Side-chain swaps in a nanobody designed against a bacterial VapC ribonuclease

Target, ribonuclease VapC: MSTGYMLDTSICIEILRGRSAALNARLRSEHEPLHVSTVVVMELAVGPSKLADSRRAERLESFLARLDILAFDEDAARHTAAIRADLERRGRPIGPYDYQIAGHARSRGLTVVTRNTGEFERVAGLRVEDWSDVGKGVHE

Starting nanobody: QVQLQESGGGLVQAGGSLRLSCAASGSDVSKSRMTWYRQAPGKQREWVATMRLDVSNRYASSVEGRFTLSRDNAKNTVYLQMNSLKPEDTAVYYCNLPRGFTDYWGQGTQVTVSS

Modelled complex:
Amino acid sequence: MSTGYMLDTSICIEILRGRSAALNARLRSEHEPLHVSTVVVMELAVGPSKLADSRRAERLESFLARLDILAFDEDAARHTAAIRADLERRGRPIGPYDYQIAGHARSRGLTVVTRNTGEFERVAGLRVEDWSDVGKGVHE
Amino acid sequence: QVQLQESGGGLVQAGGSLRLSCAASGSDVSKSRMTWYRQAPGKQREWVATMRLDVSNRYASSVEGRFTLSRDNAKNTVYLQMNSLKPEDTAVYYCNLPRGFTDYWGQGTQVTVSS
């Protein structure tokens, strides 16, 4: 029962840097569509917008063209609210955009790929992977 | 197997227009992200425009307002309408279908804009 992957901002930044051989190999071996939330698109676009850097903006567009961009919808918002309420009750908050990314991925049954596994693993009912970790799920 | 065929290039005077076509087989353009790139002699291939599925199309700043993407699902073809052409638009234009980190490319079509 494969449900696919949603990339968070941290892993997208690592992909754009292009310095991790393990991550690059994992990406080339993945045959299913990779997803990003429009929340991640917003986070990635802040830098190019601030610097008026057309080369960075175009590199971002070339990167995003490879991904299924998913609009953050009402189902995503309701999952986000539930996650935030649960984690605040438990005194274990995560970042405000991380709530949204987690809620969006969970609403779509997707596994989050992130470098921030410690934060996302706090979320009940969410599968989390780090493809930049050499020892984690790269070989089969 | 995905195959892409560009057409519609040619020689045009500055200020003129051309419409490029990218006909696809082995993939459904109504369900695909399709991208145009261009490459001028001695330069690196540069991104021009991306036709997206659920959100608005994106264009490089150098072409925005002048170039427009469209598609004809019955012909399984994506178009790049190029208006107000400038000599710096001279390049071989390529269409591209990315599937994750695997790319399919056409062979390219030459556009030459005379001053």

The site comprised a helical stretch of the target from E58 to R66, the following L67, D68 and I69, and nearby I15, L27, P33 and L34. Numbering is sequential along each chain, and all swaps are in the binder. Structures and binding outcomes alike were computed, not measured. Each design was compared with the baseline, the best design up to that point.

The first design was R58Y's pairing with a CDR3 swap, R58→Y + G100→N. In CDR2, R58 had formed a salt bridge with target E61, while G100 grazed target R66. The pair was predicted to weaken binding. The binder shifted: Y58 lay against target A57, E58 and E61, and N100 hydrogen-bonded to the target backbone. These gains may not have offset the backbone hydrogen bonds that binder R33 lost to target A65 and L67.

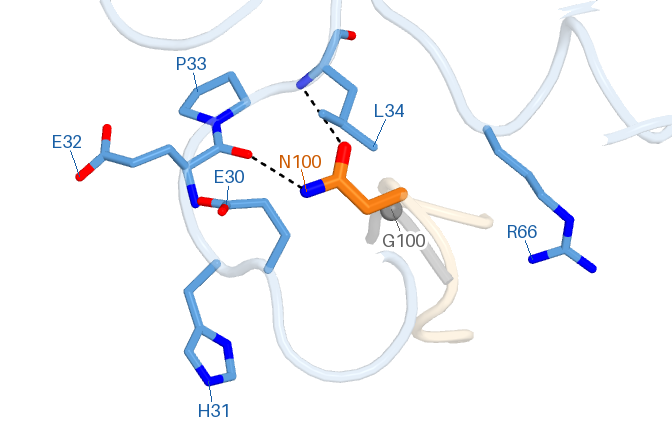
G100→N near target E32, L34 and R66, with the old side chain gray, the new one orange and target residues blue. In every panel, a dashed line is a polar contact in that particular model; the description keeps to bonds found in a majority of the models.

In T35→N + R52→D + F101→L, the first two residues had only brushed target A65 and I69, respectively, whereas F101 in CDR3 had packed against target I15, L27, L34, F63 and R66. With these swaps introduced, predicted affinity fell sharply. No reliable pose emerged. Leucine may have underfilled that largely hydrophobic patch, though the other swaps could also have been responsible.

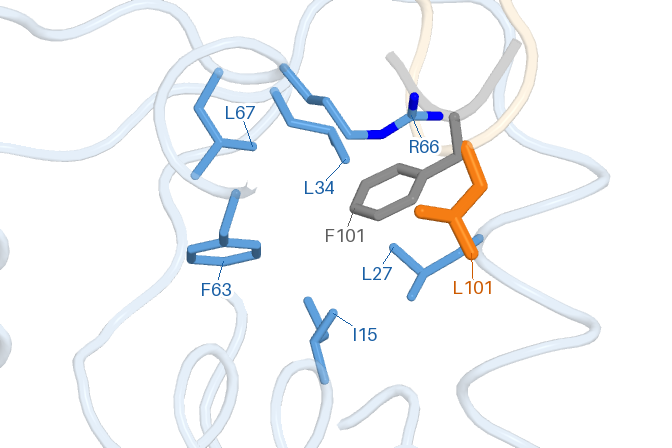
F101→L among target I15, L27, L34, F63 and R66.

R33→D + T50→S replaced a CDR1 arginine that bonded to the backbone of target A65, R66 and L67 and paired with target D68, plus a CDR2 threonine resting on target A65. This binder appeared in the model to fall far short of the baseline. Its placement was uncertain, but aspartate would plausibly be repelled by target D68.

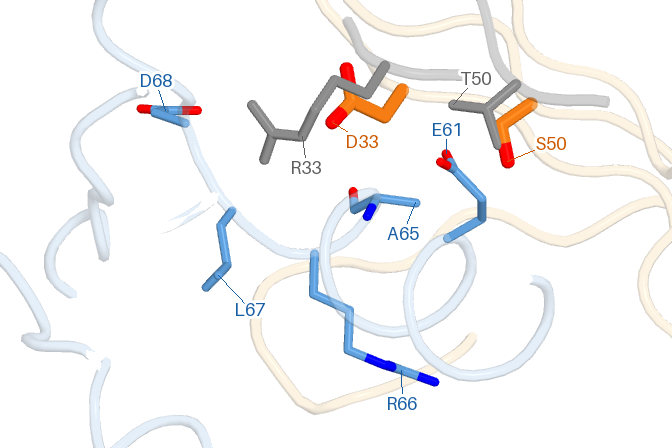
R33→D + T50→S beside target A65, R66, L67 and D68.

R52→Y + F101→W changed a CDR2 arginine at the edge of target I69 and the phenylalanine on the hydrophobic patch. The predicted change in binding was an increase, and this design became the baseline. Y52 packed against target L64, A65 and I69 and hydrogen-bonded to the A65 backbone. W101 exchanged target I15 for L67, keeping the other contacts. Both rings probably buried nonpolar surface, although their contributions were not separated.

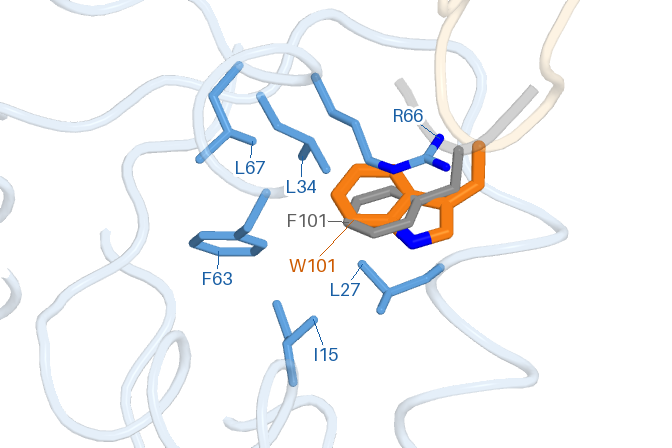
F101→W among target I15, L27, L34, F63, R66 and L67.

Next came R33→E + T102→L, at the arginine paired with target D68 and a CDR3 threonine skimming target R66. The combination greatly worsened predicted binding. No dependable structure resulted; an acid facing target D68 was again a possible cause.

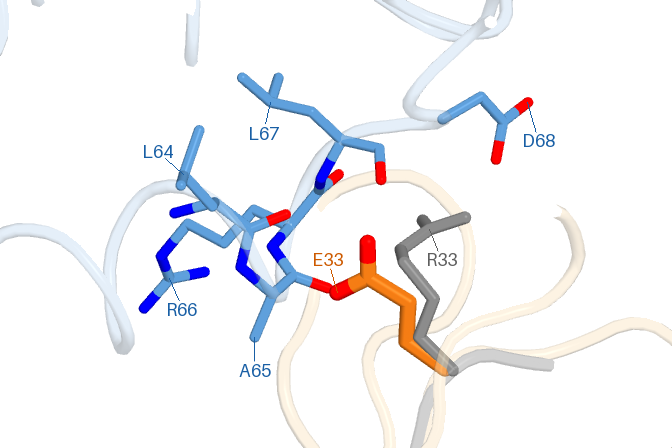
R33→E near target A65, R66 and D68, with the variant laid onto the earlier design's pose.

R33→K + D54→V + P98→G altered the same arginine, a CDR2 aspartate just reaching target I69, and a CDR3 proline packed on target R66. In the computational screen, these swaps were predicted to weaken binding severely. The pose was unresolved despite the retained charge at 33. Lysine may not have reproduced arginine's hydrogen bonds, or glycine may have loosened the loop.

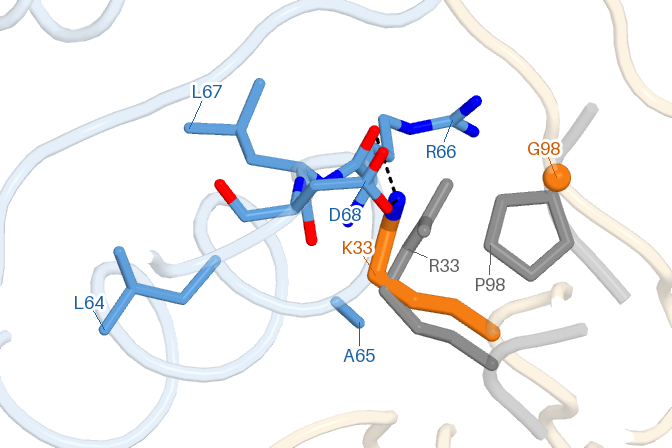
R33→K + P98→G near target A65, R66 and D68.

In R33→A + M34→V + L53→P, R33 had held its network along target A65 to D68, M34 had no stable contact, and L53 had grazed target D68. With these swaps introduced, predicted affinity rose, and all three were carried forward. A33 touched only target A65, which P98 now also reached. Y52 moved its hydrogen bonding to target E61, while binder Y37 lost its bond to target S62. The arginine was thus dispensable here. The contacts did not clearly explain the gain; V34 and P53 may have acted through loop shape.

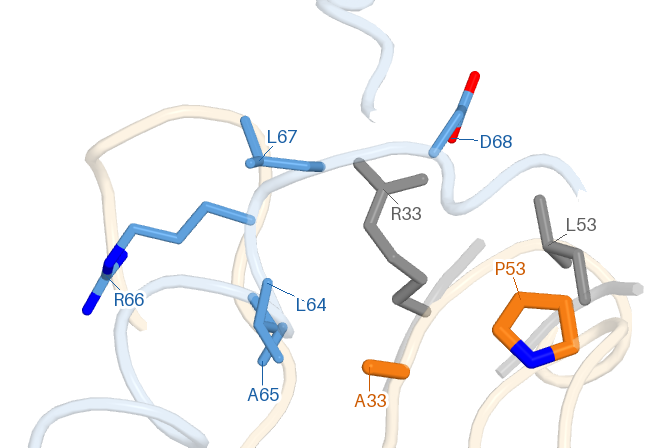
R33→A + L53→P near target A65, L67 and D68.

Y52→K + G100→L + D103→I replaced the tyrosine on target E61, L64, A65 and I69, along with two CDR3 residues that held target R66, G100 by a backbone hydrogen bond and D103 by a salt bridge. The modelled binder greatly underperformed the baseline. It found no convincing pose, perhaps because aromatic packing and charge pairing were removed together.

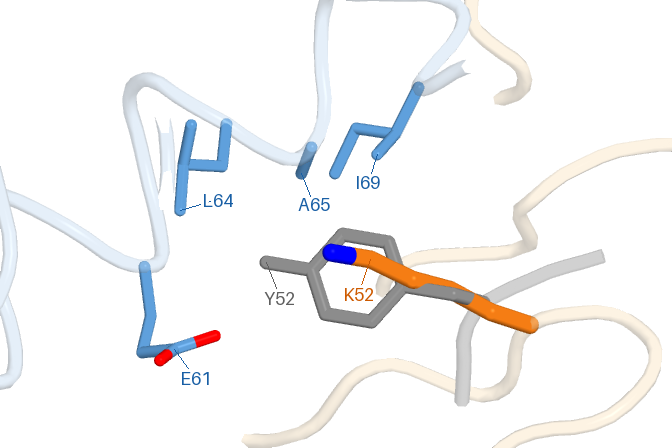
Y52→K beside target E61, L64, A65 and I69.

In D28→S + D54→R + T102→R, D28 in CDR1 had no lasting contact, and D54 and T102 lay at the fringes of target I69 and R66, respectively. The computed result was a large decrease in binding. R54 formed a salt bridge with target E61 and R102 hydrogen-bonded to target H31, but the binder moved, and its framework W47 left target E58 and E61. The new polar contacts apparently did not repay the lost packing.

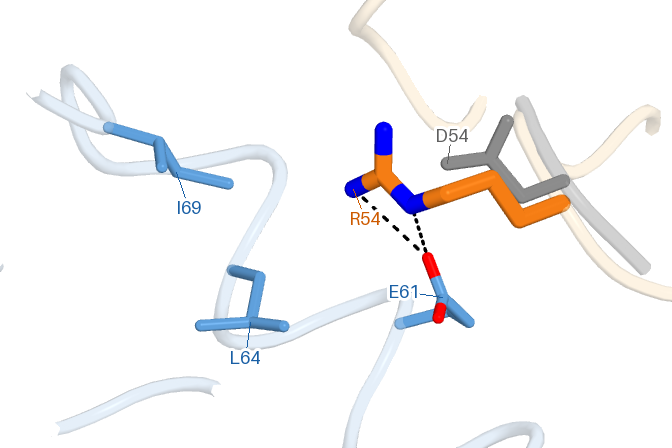
D54→R near target E61, L64 and I69, with the old binder laid onto the new pose.

R58→L + P98→W took out the salt bridge to target E61 and the proline against target A65 and R66. This pair made predicted binding much worse. No pose could be trusted, so the lost charge pair and crowding by tryptophan both remained possible explanations.

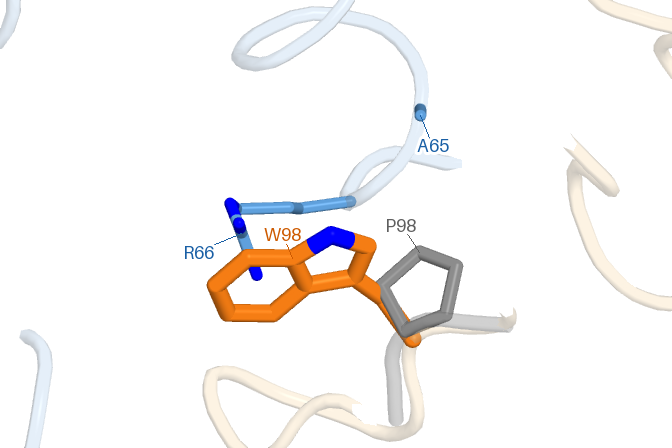
P98→W beside target A65 and R66, with the variant laid onto the earlier design's pose.

T35→D + D54→M + T102→N involved residues in only marginal contact with target A65, I69 and R66, respectively. The screen predicted far weaker binding. No well-defined complex was obtained, and the old contacts offered little explanation, although a charge at 35 might have been costly to bury.

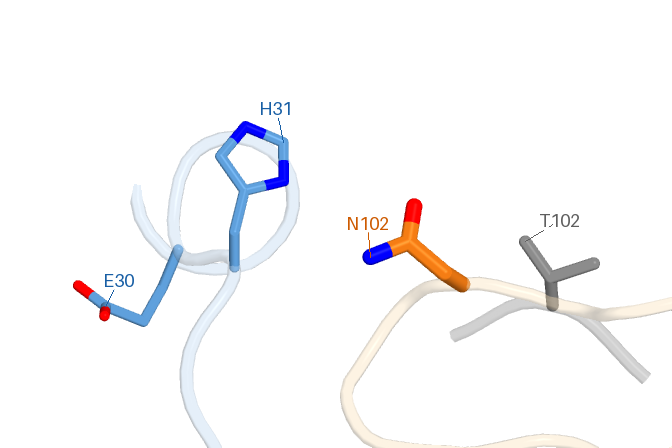
T102→N near target E30 and H31.

Y52→F + P98→F removed the hydroxyl from the tyrosine bonded to target E61 and enlarged the residue on target A65 and R66. Computed affinity dropped steeply. F52 kept its packing but made no hydrogen bonds. F98 touched only target R66, W101 lost target F63 and R66, and binder E46 approached the like-charged target E58. The bulk at 98 may have unseated CDR3, though the missing hydroxyl could also have mattered.

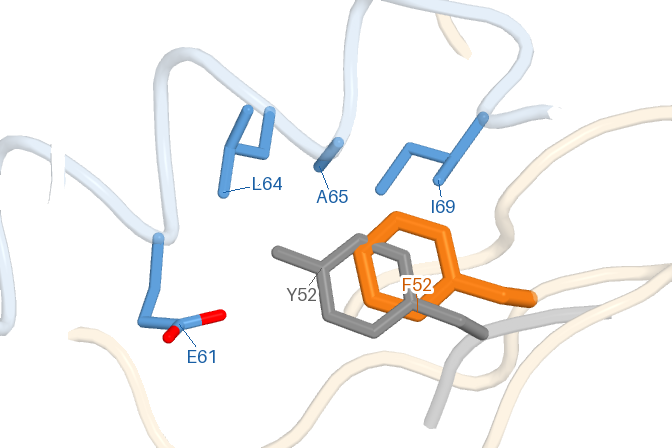
Y52→F beside target E61, L64, A65 and I69.

In S32→E + T102→R, the CDR1 serine had no persistent contact and the threonine only skirted target R66. With both in place, the binder was predicted to outbind the baseline, which it replaced. Neither new side chain held a contact. Instead, binder R99 formed a salt bridge with target D68, Y37 regained target S62, and Y52 switched its hydrogen bonding back to the target A65 backbone. The benefit was probably indirect and, since R102 had also appeared in a much poorer design, dependent on context.

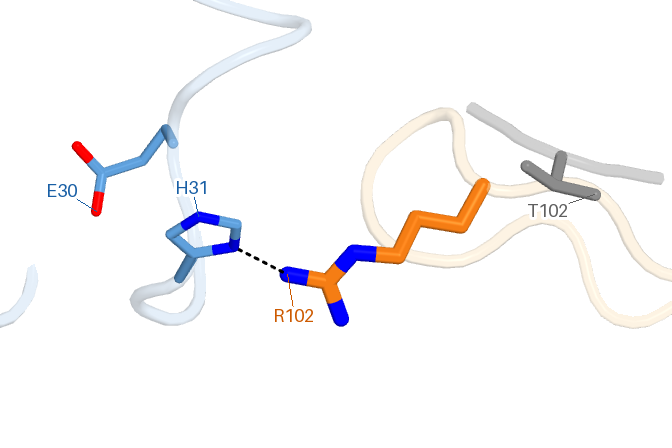
T102→R near target E30 and H31.

Y52→K + P98→F replaced the ring on target L64, A65 and I69 and the proline on target A65. The prediction was a large decrease in binding. K52 hydrogen-bonded to the backbone of target L64 and L67 but packed only on A65. F98 lay against target R66, and the bridge from R99 to target D68 disappeared. Backbone bonds seemingly could not compensate for reduced packing and a disturbed CDR3.

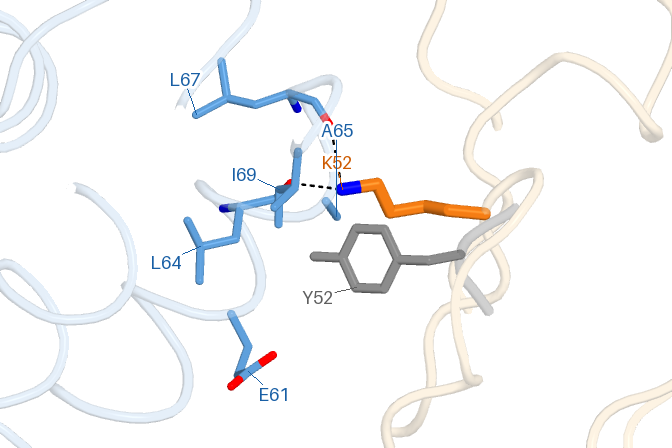
Y52→K beside target L64, A65, L67 and I69.

E32→Y + Y52→A changed a binder glutamate with no steady contact and the same tyrosine on target L64, A65 and I69. Together they worsened predicted binding greatly. A52 no longer reached the target, Y32 merely brushed target P33, and R99 and G100 lost their bonds to target D68 and R66. Leaving the nonpolar surface at 52 uncovered was a likely contributor.

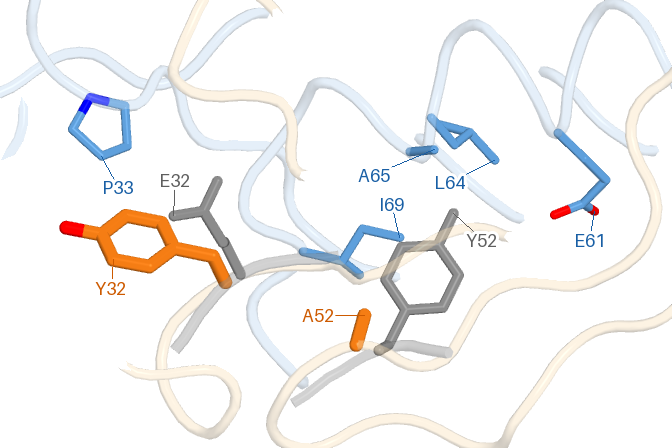
Y52→A + E32→Y with target P33, L64, A65 and I69.

In T35→I + R102→S, the threonine had lightly touched target A65 and the arginine had no stable partner. The swaps were predicted to weaken binding substantially. I35 packed on target A65 and S102 made no steady contact, while the bridge from R99 to target D68 was lost. Isoleucine may have crowded the interface, or R102 may have helped position CDR3.

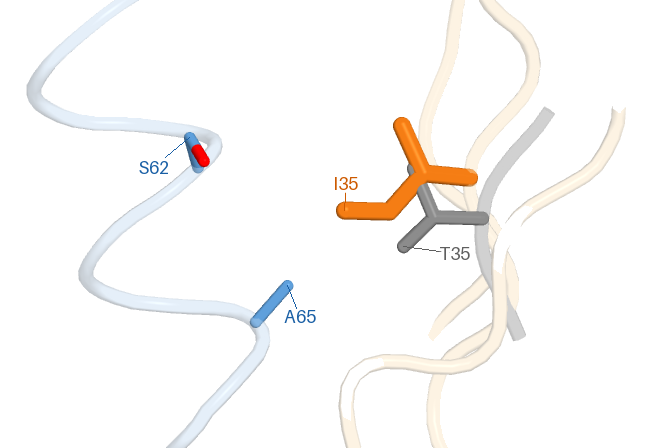
T35→I beside target S62 and A65.

The best design overall carried S32→E + R33→A + M34→V + R52→Y + L53→P + F101→W + T102→R. It was predicted to bind far better than the starting nanobody, with a confidently modelled interface.

Its sequence: QVQLQESGGGLVQAGGSLRLSCAASGSDVSKEAVTWYRQAPGKQREWVATMYPDVSNRYASSVEGRFTLSRDNAKNTVYLQMNSLKPEDTAVYYCNLPRGWRDYWGQGTQVTVSS

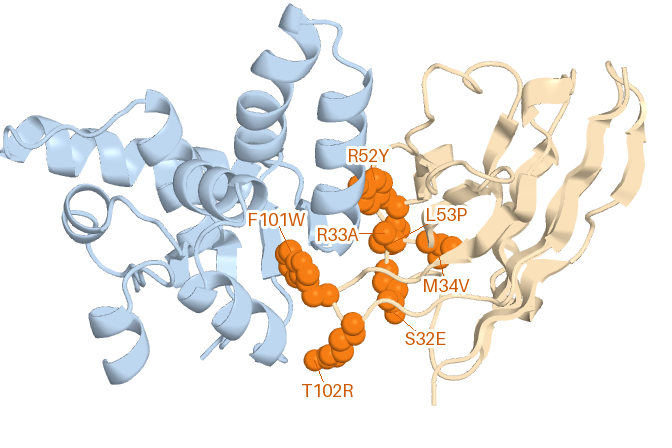
The whole final complex, with the target pale blue, the binder pale orange and side chains that differ from the start as orange spheres.

The predictions favored two aromatic anchors: tryptophan at 101 on target L27, L34, F63, R66 and L67, and tyrosine at 52 on target L64, A65 and I69, with a hydrogen bond to the backbone. Compact A33 and P98 suited the surface around target A65, while W47 covered target E58 and E61 and V55 covered target I69. Complementary charges completed the interface, with binder R58 facing target E61, R99 facing target D68 and D103 facing target R66, supported by hydrogen bonds from Y37 to target S62 and from the G100 backbone to target R66.

The predictions disfavored designs with an acid at 33, glycine or a large ring at 98, or any tested replacement of T35, Y52 or R58. Because swaps always came in groups, these preferences were inferred rather than isolated. Extra contacts were no guarantee of better predicted binding when they came with a shifted pose or a lost salt bridge.